Q: What surface of the target does this binder cover?

A: The target is a corrinoid adenosyltransferase from unclassified Elusimicrobiota. The 87-residue minibinder lies across a helical patch where alanines and a leucine mix with serine, threonine and arginine.

Q: The target sequence is: MPNNFKPRLGAGDDGRTDLLGGRRVPKTHARIKLNALLDELSALLGLLKTGLRDRALRTELTATQAALVKASGLIAGLKGDLKPETASLEALIAARSAALKPPKRFVLPGAGEIEALAHLARARTRICEILAWELKAKEPAVYLNRLSDHLFLAALKAAKK

The starting binder is: MKTEREKALVKAMKKFLSRFLKAKKAGEKGIADLALEAFKDGDSDFTPEEFLAAFLDNDFEGVSDEDRIAFIDFIAEVMQKEKEEQQ

The predicted pose of the binder on its target:
Amino acid sequence: MPNNFKPRLGAGDDGRTDLLGGRRVPKTHARIKLNALLDELSALLGLLKTGLRDRALRTELTATQAALVKASGLIAGLKGDLKPETASLEALIAARSAALKPPKRFVLPGAGEIEALAHLARARTRICEILAWELKAKEPAVYLNRLSDHLFLAALKAAKK
Amino acid sequence: MKTEREKALVKAMKKFLSRFLKAKKAGEKGIADLALEAFKDGDSDFTPEEFLAAFLDNDFEGVSDEDRIAFIDFIAEVMQKEKEEQQ
């Protein structure tokens, strides 16, 4: 089926979830894959930090890595609350959107090494978000949605230097 | 080039940051509610969003990474409380 918006009787209740391409896999496999991708994203943010001269951005990315650990725990079934971290991303996005006046046109990655790395991290974040929604992990999914916008703005700030 | 308003914003934000750090060190509670009331009463010429933007765009000596994140979280809490009161 080309679109997954049709209602599914028992979706999520049979221990399976729908992935891109319409093939159902066990939720355990999907959780393991998502947690591996979150580990990869955290490593990518670590690499991005090594190239950033902006201390504020490095500090924010370290806080993001901590939030990804919490998100991974929630996906694994641990109790917790990610809403404060999401609120902080929303505040950062609001403040930076007003100050940076992001371009309205599509931006192709590759203008510089740090910018390209930030866009790669953003692309990985979007993949993680999709899997989080499919697992019905709402708080991780919302956080990842905001993180992709934050990384876009972080790339813009880094490029202005 | 910074305008006179932008210079005044940075100055006001520095005072606000200093008050926050002092309150945090003293273990004061409810400071987000107090800050929200000050913004609502017009005691500040600037919004929480403007303060956060000025903070993010400047490097302040003597502010630890921990305190930087705490200030961001604090302003985010104020902004969240503001949204909740407008609903």

How are its mutants judged?

A: All structures and outcomes are computed rather than measured, with each effect taken from comparing the scores of predicted interfaces. Each mutant is set against the parent sequence, the best design so far.

Q: Binder E49, in helix 3, only grazes target A95. What does E49A do?

A: Computed binding goes down, and the binder has no reliable placement. So faint a contact does not explain the loss.

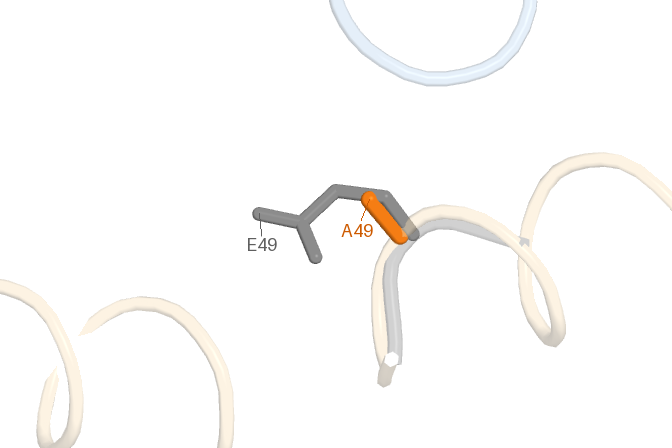
E49A overlaid on the parent pose, with the old side chain gray, the new one orange, and no target residue (otherwise blue) near enough to draw. The close-ups each come from a single predicted structure, whose polar contacts are dashed; the text counts only contacts that most of the models share.

Q: And S64T/D73N? Loop residue S64 brushes target R55, while D73 in helix 4 hydrogen-bonds to target S88.

A: This mutant is superior by the score and becomes the parent sequence. Both contacts persist, and binder A76 gains packing against target A87. A neutral amide may suit the serine's surroundings better than a charge, but neither replacement can be credited alone.

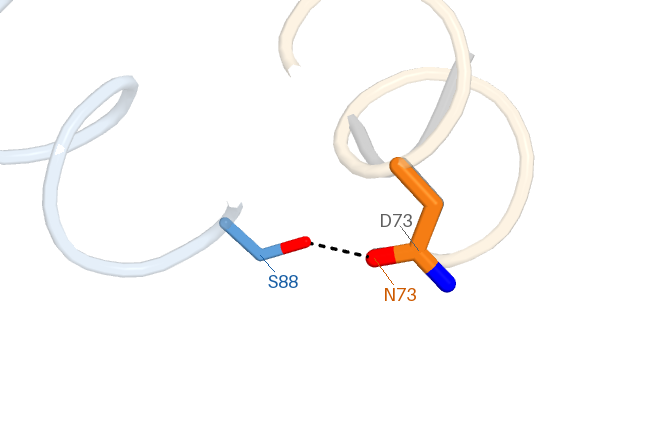
D73N beside target S88.

Q: A53 in helix 3 rests on target A95, and I69 in helix 4 on target T59. How does A53F/I69N fare?

A: Computed binding falls sharply, with no dependable pose. Phenylalanine may crowd the target helix, or asparagine may give up useful nonpolar packing.

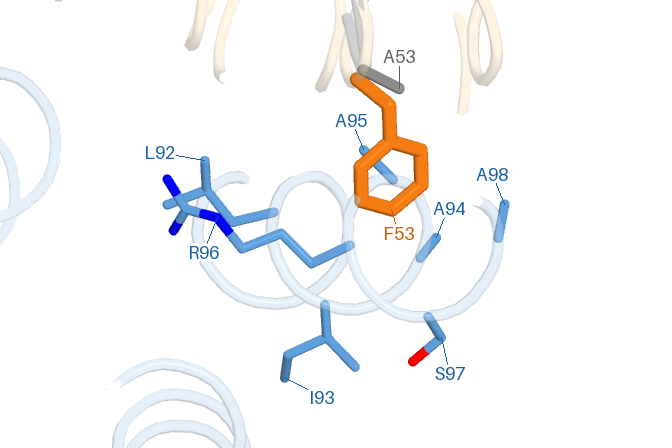
A53F overlaid on the parent pose, with target residues L92 through A98.

Q: In helix 4, D65 forms a salt bridge with target R55 and both hydrogen-bonds to and packs against target T59. R68 lies against target A56. What about D65E/R68S?

A: The score is about level, so the parent sequence stays. E65 loses the salt bridge, still touches T59, and packs and hydrogen-bonds with target T62. S68 only skims R55 and T59. Binder E49, L52 and L56 gain packing on target A95, L92 and A56 respectively, while A76 leaves target A87. Gains and losses may cancel.

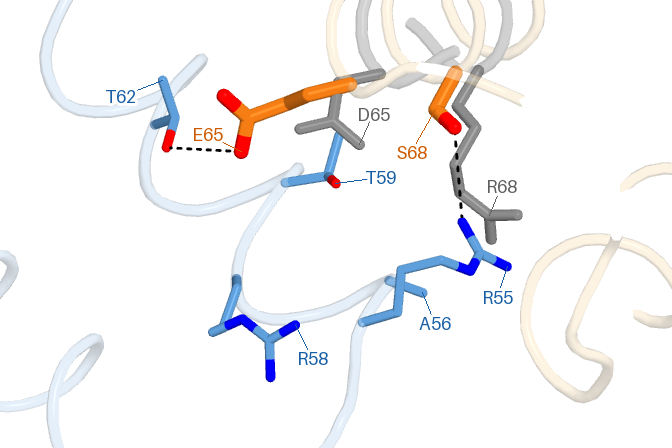
D65E/R68S with target R55, A56, T59 and T62.

Q: What if D65E alone alters that contact with target R55 and T59?

A: It is inferior by the score, and its pose is uncertain. Aspartate's shorter reach probably fits these partners better. By inference, R68S offsets this cost in the double mutant.

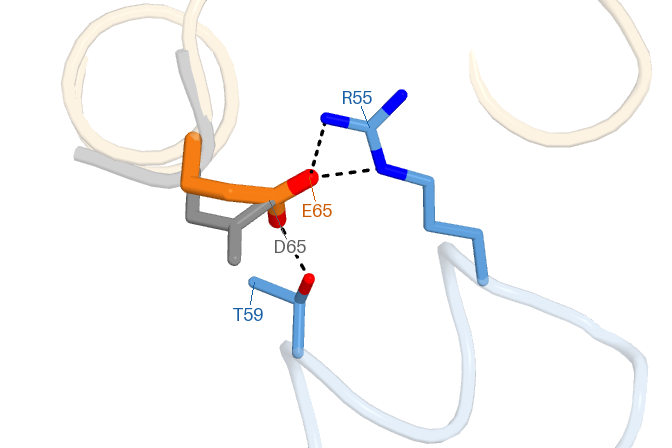
D65E near target R55 and T59.

Q: A53L/N73I changes the alanine on target A95 and the asparagine hydrogen-bonded to target S88. What happens?

A: Computed binding drops a long way, and no clear placement emerges. Isoleucine's side chain cannot make that hydrogen bond, and leucine may be too bulky. Either could be responsible.

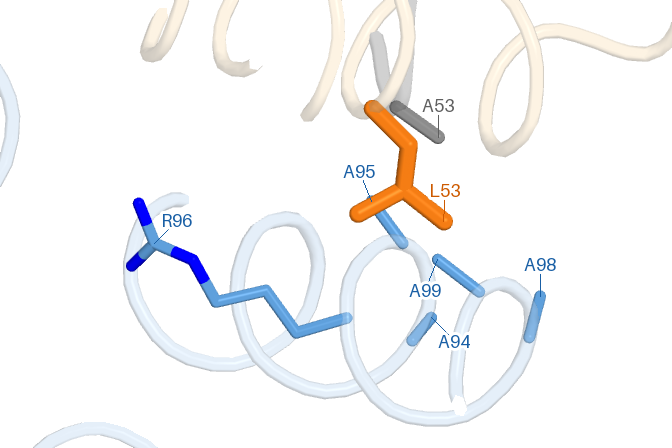
A53L overlaid on the parent pose, near target A94, A95, R96, A98 and A99.

Q: What does I69V do to the binder's packing against target T59?

A: The mutant is inferior by the score, with too uncertain a pose to read contacts from. Valine is just one carbon smaller, which suggests that isoleucine's full reach matters.

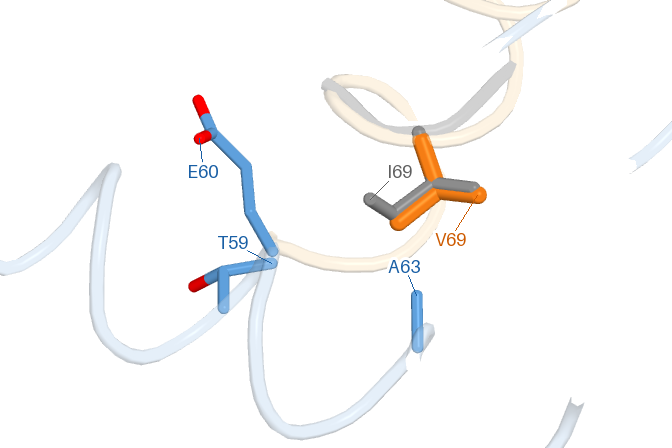
I69V with target T59, E60 and A63.

Q: L52 in helix 3 sits against target A91 and A95. How about L52V?

A: Computed binding goes down steeply, leaving no trustworthy pose. Alanines protrude little, so leucine's length is probably needed to meet them. Valine is also less favorable in a helix.

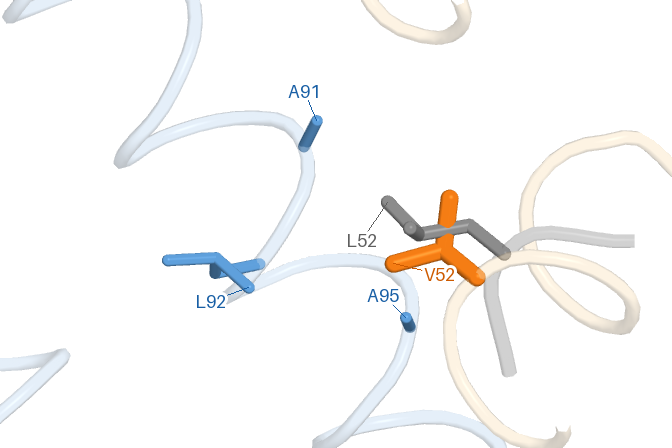
L52V with target A91, L92 and A95.

Q: And A53Y/D65H, where the alanine touches target A95 and the aspartate engages target R55 and T59?

A: It is far inferior by the score and cannot be placed with confidence. Tyrosine may not fit, and histidine lacks the negative charge for the salt bridge. Their effects cannot be separated.

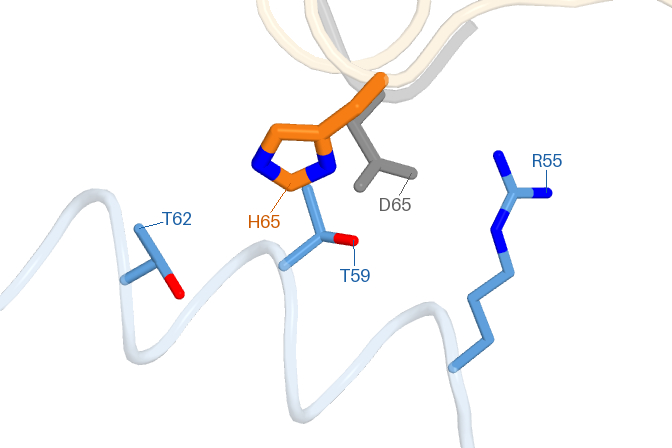
D65H overlaid on the parent pose, with target R55, T59 and T62.

Q: What comes of A53W/I69Y, at the contacts with target A95 and T59?

A: A large fall in computed binding, with no settled pose. The rings may hold the helices apart. Every mutant enlarging A53 fares badly, though each carries another replacement too.

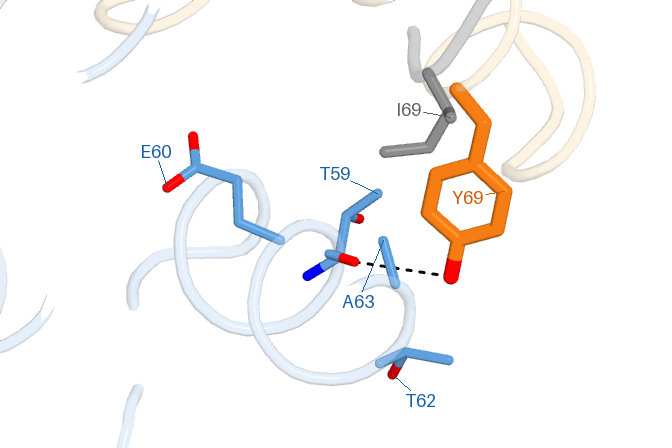
I69Y with target T59, E60, T62 and A63.

Q: Binder R68 packs against target A56. What does R68M give?

A: Computed binding goes up greatly, and this becomes the parent sequence. M68 lies against target R55, A56 and T59. Binder L52 gains target L92, and D57 forms a salt bridge with target K157, while L56 loses target R96. Methionine probably supplies flexible nonpolar packing while removing a positive charge near R55. Losing that charge could also explain the apparent compensation by R68S.

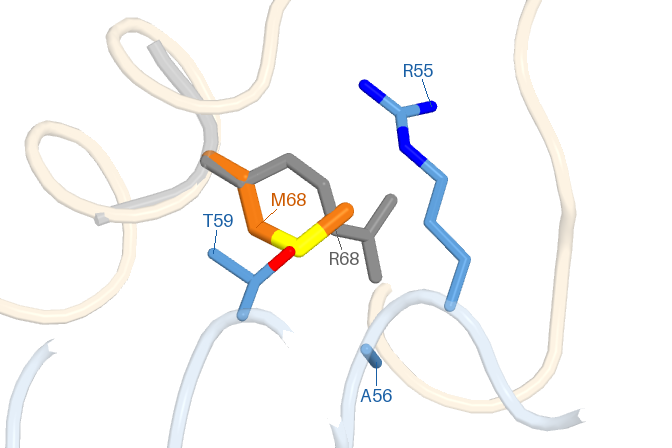
R68M with target R55, A56 and T59.

Q: In this parent sequence, E49 rests on target A94. What does E49A do here?

A: The score hardly moves, and the replacement is not kept. A49 still touches A94, so glutamate seems dispensable here. The same replacement is costly in the starting binder, perhaps because that interface has less support elsewhere.

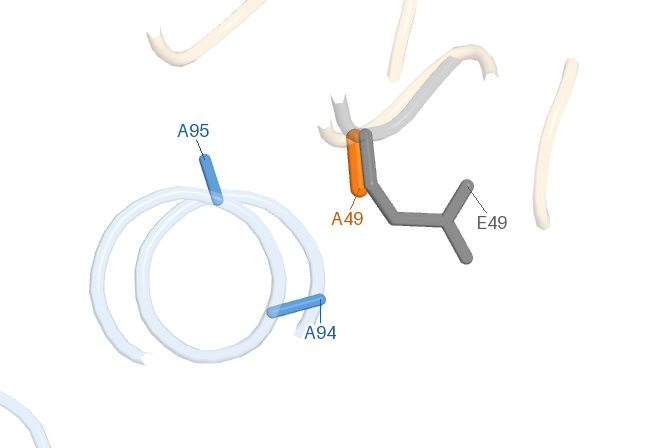
E49A beside target A94 and A95.

Q: Neither K15 in helix 1 nor I75 in helix 4 has a steady target contact. What about K15P/I75M?

A: It is superior by the score and is carried forward. Neither new residue holds a target contact, but binder L56 gains target A56 while L52 loses target L92. These shifts do not clearly explain the gain. Proline usually disturbs helices, so the binder's own packing may adjust, but neither replacement is tested alone.

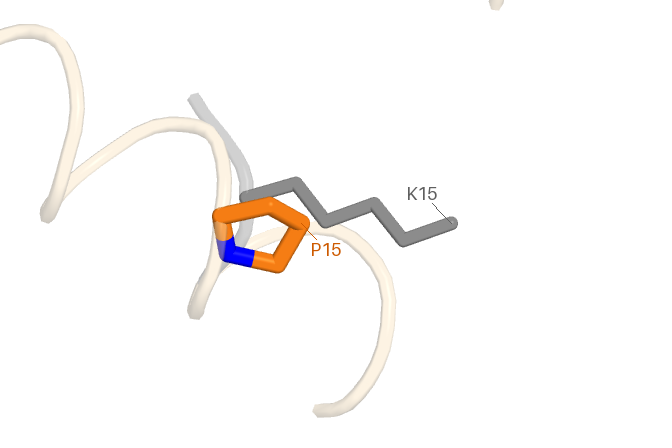
K15P, with no target residue close enough to draw.

Q: M13 in helix 1 makes no lasting target contact, and L56 in helix 3 touches target A56 and L92. How does M13L/L56I do?

A: Computed binding is essentially unchanged, so the parent sequence remains. L13 stays out of the interface, while I56 keeps both contacts and adds target R96. Either aliphatic shape seems acceptable there.

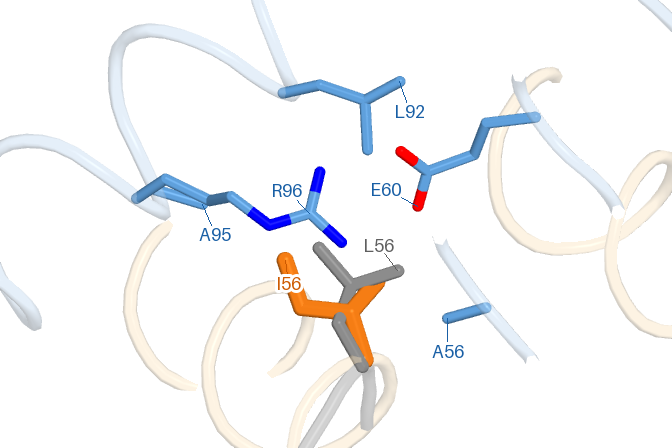
L56I with target A56, L92 and R96.

Q: And E49Q/Q80E? E49 lies on target A94, while Q80 in helix 4 just reaches target A87 and E90.

A: It roughly ties with the parent sequence and is not adopted. Q49 keeps its contact. E80 packs against A87 but brings a negative charge near E90, so repulsion may offset the packing.

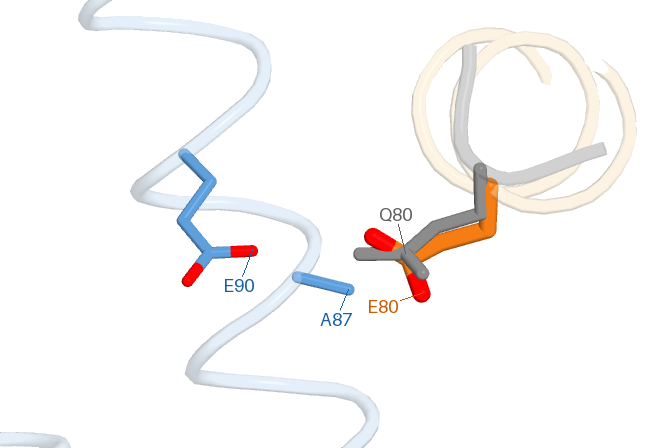
Q80E with target A87 and E90.

Q: Which design is best overall?

A: The one carrying K15P/S64T/R68M/D73N/I75M, which is far superior to the start by the score and has a confidently predicted interface.

Its sequence is: MKTEREKALVKAMKPFLSRFLKAKKAGEKGIADLALEAFKDGDSDFTPEEFLAAFLDNDFEGVTDEDMIAFINFMAEVMQKEKEEQQ

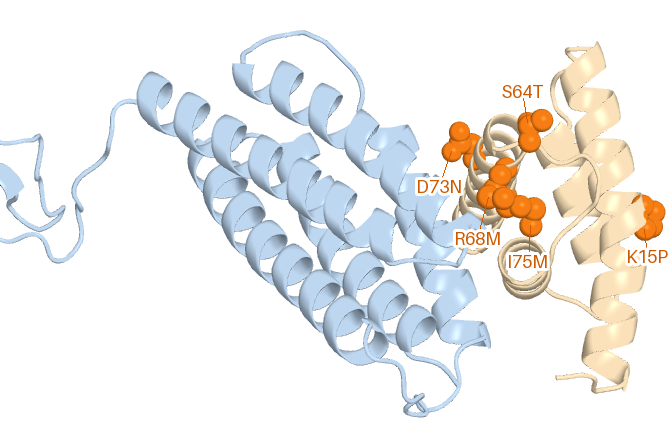
The final complex, with the target pale blue, the binder pale orange and side chains that differ from the start as orange spheres.

Q: What does this target want from a binder?

A: The predictions favor closely fitted nonpolar side chains on binder helices 3 and 4. L52 and M79 cover target A91, L52 and A53 meet target A95, L56 and I72 meet target L92, and I69 rests on target T59. The clearest gain comes from methionine at binder position 68, against target R55, A56 and T59.

Around this packing, they favor aspartate at 65 for target R55, and the best design also pairs D57 with target K157, N73 with target S88, and the V63 backbone with R55. Position 49 is tolerant in designs carrying M68.

The predictions disfavor shortening L52 or I69 and lengthening D65 on its own. Less certainly, since the evidence comes from paired replacements, they disfavor bulk at 53, histidine at 65, polar or aromatic residues at 69, and losing the hydrogen bond at 73.